Side-chain choices in a minibinder against a tautomerase-like protein

The target is a 4-oxalocrotonate tautomerase-like domain-containing protein from Lactobacillaceae.

Target sequence: MPYLRVRIASPKTTVTSQQVAAMLTQLAVDKLGKAGAVAAVDVHFTDPNDWFIGAKSVAETNETSFFVEIKITESTNSRDDKAAFIKSTFENMSQFFPNVSPTSYVVLQDVASDSWGYGGKTQEYRYIAGDAH

Starting binder: MKVSKQQLRVMVRKVGYARSKGFSEEQGKQALENFALQIGASPAEAREFAESIWRWMDERGLNSLSDDQVEEFIARL

Structure prediction before any mutation:
Amino acid sequence: MPYLRVRIASPKTTVTSQQVAAMLTQLAVDKLGKAGAVAAVDVHFTDPNDWFIGAKSVAETNETSFFVEIKITESTNSRDDKAAFIKSTFENMSQFFPNVSPTSYVVLQDVASDSWGYGGKTQEYRYIAGDAH
Amino acid sequence: MKVSKQQLRVMVRKVGYARSKGFSEEQGKQALENFALQIGASPAEAREFAESIWRWMDERGLNSLSDDQVEEFIARL
Repeated sequence: MPYLRVRIASPKTTVTSQQVAAMLTQLAVDKLGKAGAVAAVDVHFTDPNDWFIGAKSVAETNETSFFVEIKITESTNSRDDKAAFIKSTFENMSQFFPNVSPTSYVVLQDVASDSWGYGGKTQEYRYIAGDAH
Repeated sequence: MKVSKQQLRVMVRKVGYARSKGFSEEQGKQALENFALQIGASPAEAREFAESIWRWMDERGLNSLSDDQVEEFIARL
């Protein structure tokens, strides 16, 4: 049920998209109680020359930075759940990649249940799916 | 039911959310049944869990759940 988009600029690394996606899927399960089997994760490695912090490229500073975005259905997680996910994501990314900048963002977006879905159905529809539709 | 504590919280919140949107108890049961199927838990036990949440809310005149109320319900399991 969660959708995750991940962008990473890093020095030379052997870390794969599969390793990042597996870790984030497990964090969504462990910290947010989501269903891992329907978690969609899009991982993109950005050229460090095209990623800027304070108007300096991370290629110049030899840093890793990232942006992790996750969409979840509103009211399914507490503020403490969200804080734990943010903290654990930063910690795990810092274990995976060298020289992680504190200027690396994790964003959780609560989405109304009628405003998103998967398999061609809204999340709201999944509450009523047994009625005939 | 074979679920993590965080999954139990998500299930409680799903029922509370459904009720806050004016959905029926049966719709809350179906939401938990569908979630149970996705995570490999018992659908029948998930429906029973939704019933217990709905009754707990009825007894207290609740139409939504705060974070504290979610934890209060979980603490009684």

All structures and effects here are computed, coming from a model's assessment of the predicted interface rather than from measurement.

The first mutant makes the edits Y17->K and Q38->Y in the starting binder, our initial template. Y17, on helix 1, hydrogen-bonds to target E74 and S113; Q38, on helix 2, bonds to target Y118. The mutant ranks worse. It cannot be placed reliably on the target, so contacts offer no explanation.

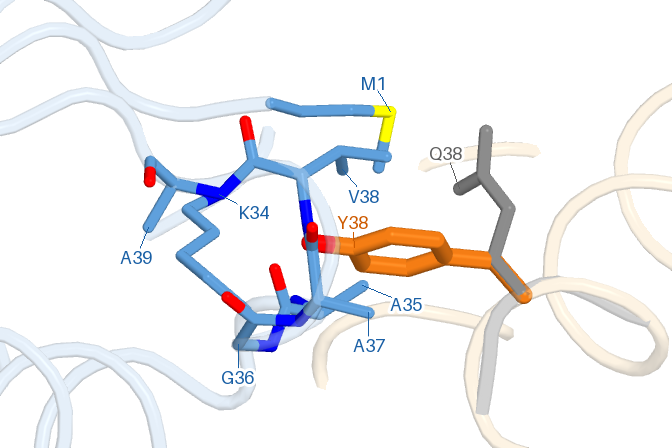
Q38->Y overlaid on the template's pose near target M1, A35 and V38, with the old side chain gray, the new one orange and target residues blue. The close-ups each come from a single predicted structure, whose polar contacts are dashed; only those that persist from model to model count as bonds in the text.

Q30->N and F35->Y alter helix 2, where Q30 lies against target G130 and F35 against target M1. This pair ranks better and becomes the template. N30 hydrogen-bonds to the target backbone at Y127 and I128, while Y35 keeps the M1 contact and bonds to the backbone of target G33. Either residue's new bonds could explain the gain.

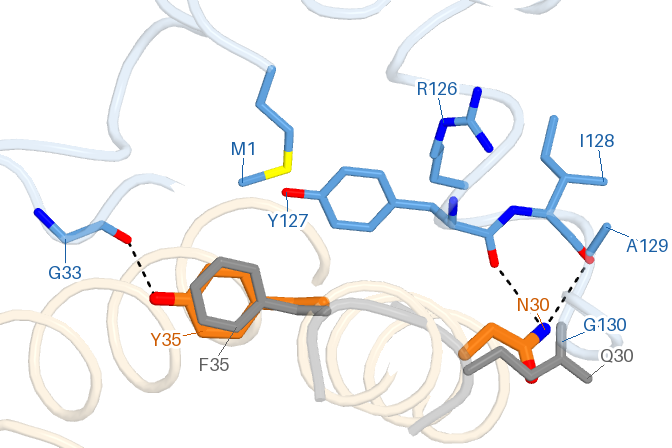
Q30->N and F35->Y with target M1, G33, Y127, I128 and G130.

Also on helix 2, E33->A replaces a residue that grazes target G130, and Q38->E one that meets target M1 and Y118. The edits are expected to help, and both are carried forward. A33 makes no lasting contact, E38 keeps glutamine's partners, and binder R13 gains contact with target S75. A carboxylate may accept the Y118 hydrogen bond more strongly, but neither edit is tested alone.

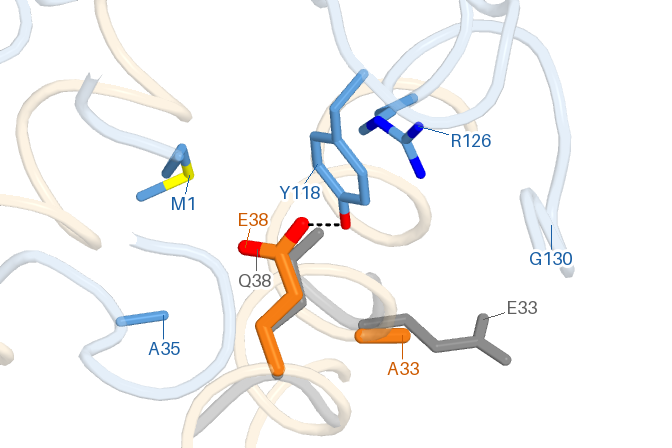
Q38->E and E33->A with target M1, Y118 and G130.

Q27->A shortens a helix 2 residue resting on target Y127. It ranks better and joins the template. A27 still touches that tyrosine and binder K14 now reaches it too, although binder N30 and N34 lose contacts with target A129. The smaller side chain probably lets the ring settle between the helices.

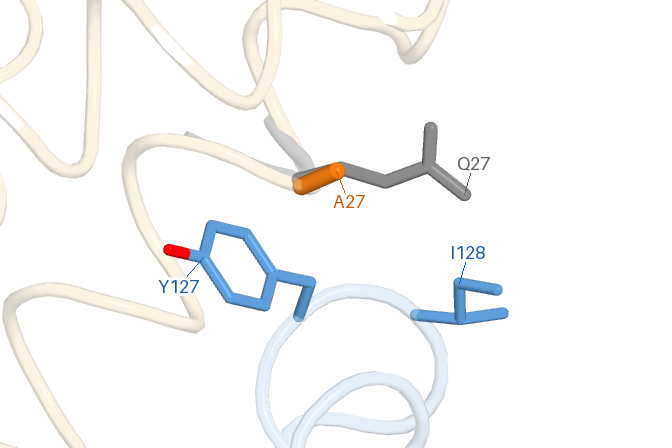
Q27->A beside target Y127 and I128.

Next, Q6->R is paired with E38->D. Q6, on helix 1, hydrogen-bonds to target D81 and the backbone of target K31; E38 bonds to and leans on target Y118. The result ranks far worse. R6 forms a salt bridge with D81 but loses the backbone bond, and the shorter D38 keeps its bond without the packing. Either loss may outweigh the new charge pair.

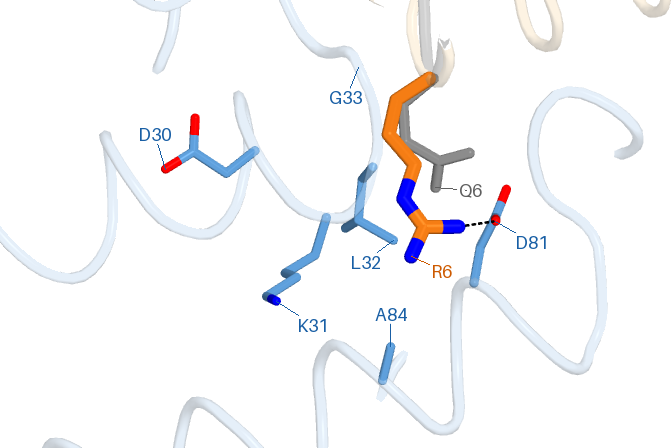
Q6->R near target K31 and D81.

Y17->A and E38->G remove the groups that bond to target E74, S113 and Y118. This is expected to hurt greatly. A17 only brushes target S75, and G38 target A35. A new salt bridge from binder K21 to target E74 apparently cannot make up for two missing side chains, and glycine may also loosen helix 2.

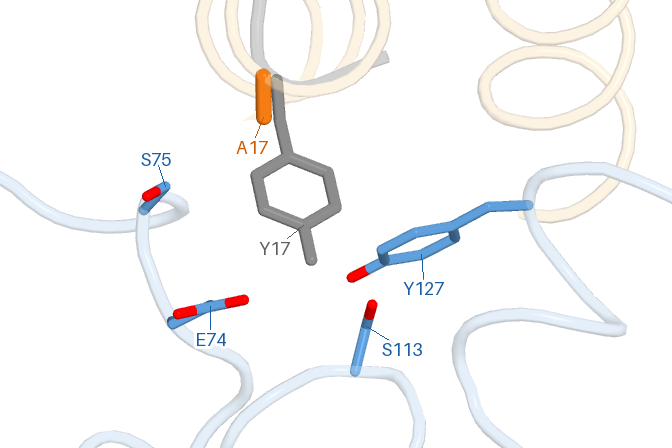
Y17->A with target E74, S75, S113 and Y127.

M11->L changes a helix 1 residue with no stable target partner, while A31->G takes a helix 2 methyl group away from target Y127. The mutant ranks worse. L11 likewise finds no partner, and G31 hardly reaches target R126 and Y127. Lost packing is a plausible cause, though either edit could disturb the binder's own fold.

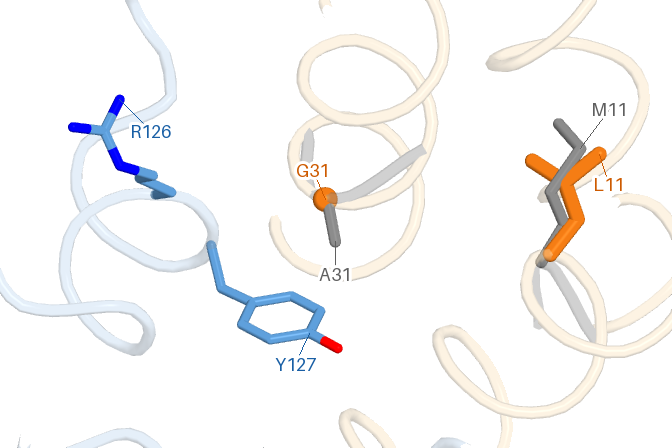
A31->G and M11->L, with target R126 and Y127.

Q6->R now accompanies Y35->E. Q6 links target K31 and D81, and Y35 links target M1 and G33. The combination ranks far worse, and its docking is too uncertain to interpret. Glutamate lacks the ring that lay against M1, but the blame cannot be divided between the edits.

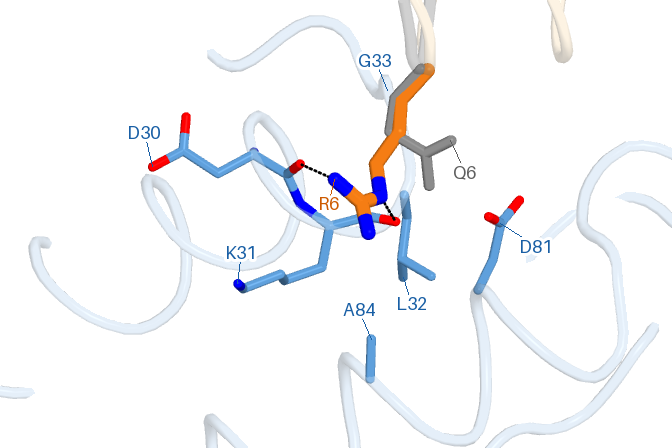
Q6->R with target K31, G33 and D81.

Y17->I and A31->L put branched hydrophobic residues at two positions touching target Y127. Together they are expected to hurt badly. Both still touch it, but I17 cannot hydrogen-bond to target E74 or S113, and binder K14 and A18 lose their hold on Y127. The missing bonds probably matter, and leucine may crowd the ring.

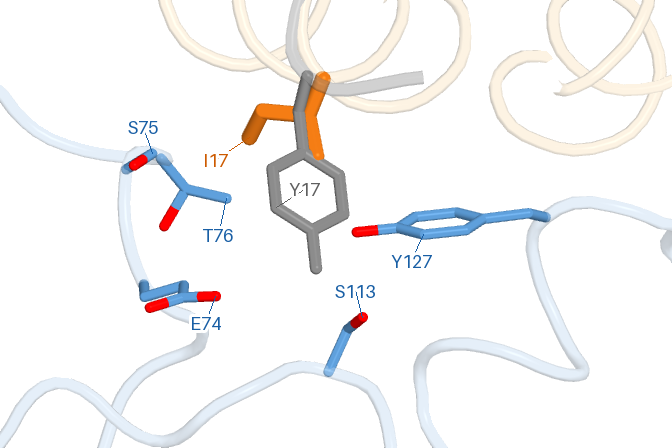
Y17->I among target E74, S75, T76, S113 and Y127.

Y17->T comes with F23->H. Y17 bonds to target E74 and S113, while F23, in the loop between the helices, covers target E124, Y127 and I128. This mutant also ranks far worse. T17 retains only Y127, and H23 trades its packing for a hydrogen bond to E124. New polar contacts, including some from binder K21, seem a poor substitute for the two larger rings.

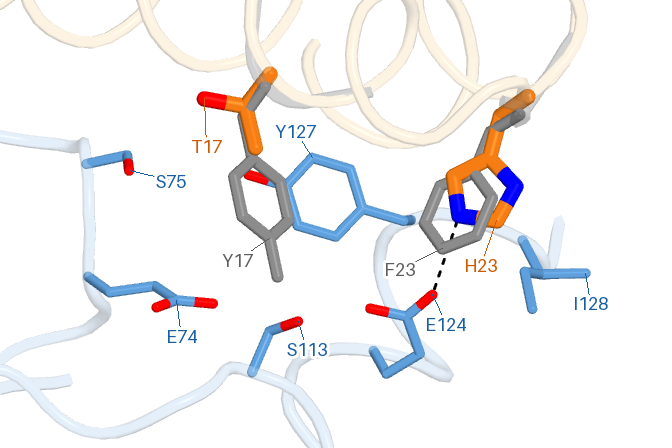
Y17->T and F23->H with target E74, S113, E124 and Y127.

Q6->R and V10->A edit neighboring turns of helix 1, where Q6 holds target K31 and D81 and V10 sits against target G33. The pair ranks far worse. No dependable arrangement of the complex emerges, leaving the cause open, although arginine at position 6 recurs among the poor mutants.

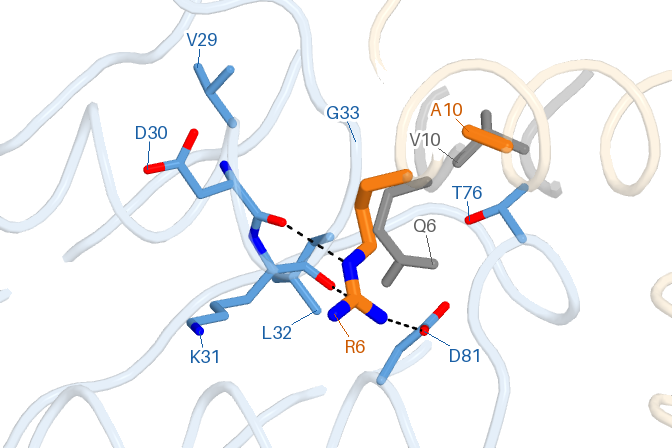
Q6->R and V10->A near target K31, G33 and D81.

A18->G and A27->T replace two alanines, one on each helix, that touch target Y127. They are expected to hurt substantially. T27 keeps its contact and the backbones of binder G18 and K14 hydrogen-bond to Y127, yet binder K14 and Y17 stop packing against it. Shrinking one wall while enlarging the other may distort the pocket.

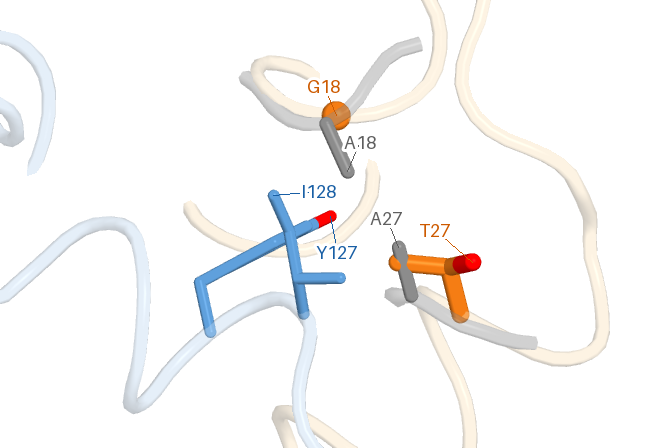
A27->T and A18->G around target Y127 and I128.

Y17->N and E38->W replace the partner of target E74 and S113 and the partner of target Y118, respectively. The mutant ranks far worse than the template. W38 keeps the Y118 bond and adds packing against target M1 and V38, whereas N17 reaches only target S75. This suggests position 17 as the main loss, without clearing the tryptophan.

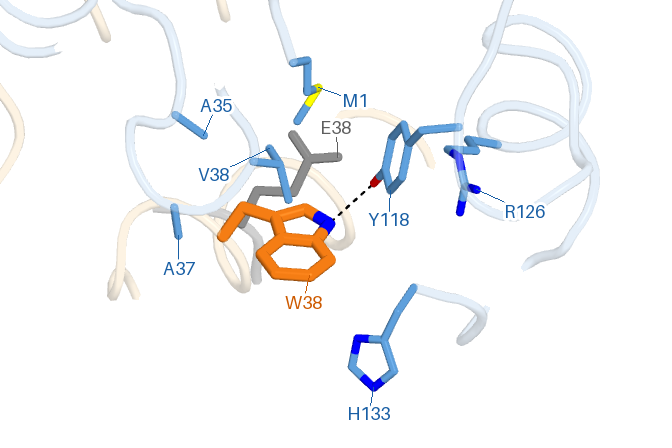
E38->W with target M1, V38 and Y118.

Q6->N shortens by one carbon the amide side chain spanning target K31 and D81. This single edit ranks worse. N6 gives up both partners and bonds to the backbone of target D30 instead, so reach appears to matter even when the functional group stays the same.

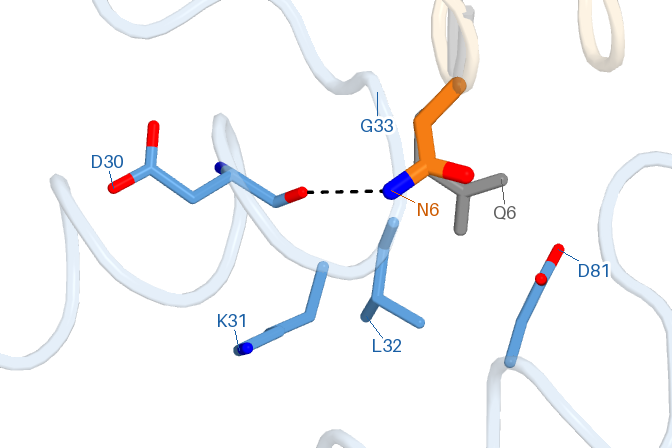
Q6->N beside target D30, K31 and D81.

Y17->F removes the hydroxyl that bonds to target E74 and S113, and N30->K replaces an amide bonded to the backbone of target Y127. The edits are expected to hurt severely. F17 preserves the ring's packing but neither bond, while K30 merely skims target R126 to I128. Lost hydrogen bonds are the likely cost, with each position's share unknown.

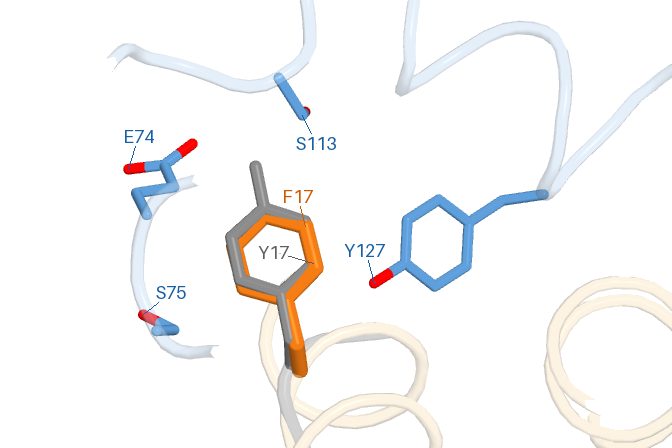
Y17->F with target E74, S75, S113 and Y127.

Q6->W puts a bulky ring in place of the glutamine bonded to target K31 and D81. It ranks far worse. W6 lies against target D30 and K31 but makes neither bond, suggesting that added surface cannot replace well-placed polar contacts here.

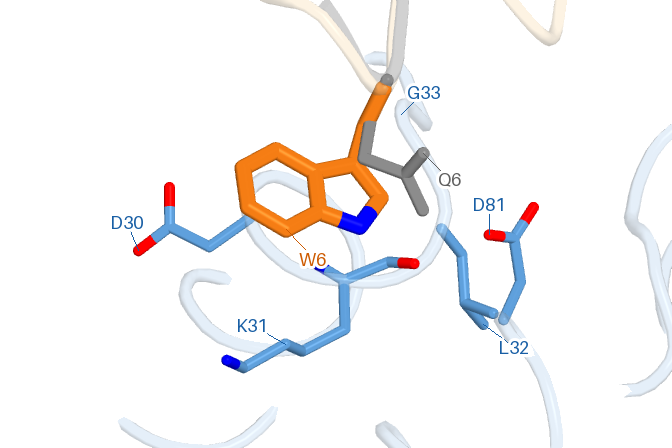
Q6->W near target D30, K31 and D81.

The best design overall carries Q27->A, Q30->N, E33->A, F35->Y and Q38->E. It ranks far better than the start, and its interface is predicted with confidence.

Final binder: MKVSKQQLRVMVRKVGYARSKGFSEEAGKNALANYALEIGASPAEAREFAESIWRWMDERGLNSLSDDQVEEFIARL

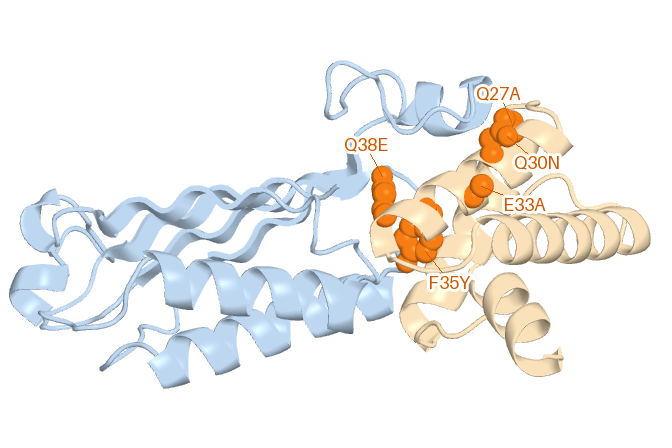
The whole final complex, with the target pale blue, the binder pale orange and side chains that differ from the start as orange spheres.

The predictions favor a binder that encloses target Y127, using alanines at 18, 27 and 31, aromatic rings at 17 and 23, and K14 alongside. Around this pocket they favor hydrogen-bonding side chains of suitable length: Q6 for target K31 and D81, Y17 for target E74 and S113, E38 for target Y118, and N30 and Y35 for the target backbone at Y127 and G33. Binder Q7, V10, R13, N34 and I39 complete the interface.

Single edits support alanine over glutamine at 27 and argue against asparagine or tryptophan at 6. The other cautions rest on paired edits: the predictions disfavor replacing Y17, putting arginine at 6, introducing glycine into the contacting helices, and enlarging the alanines around target Y127.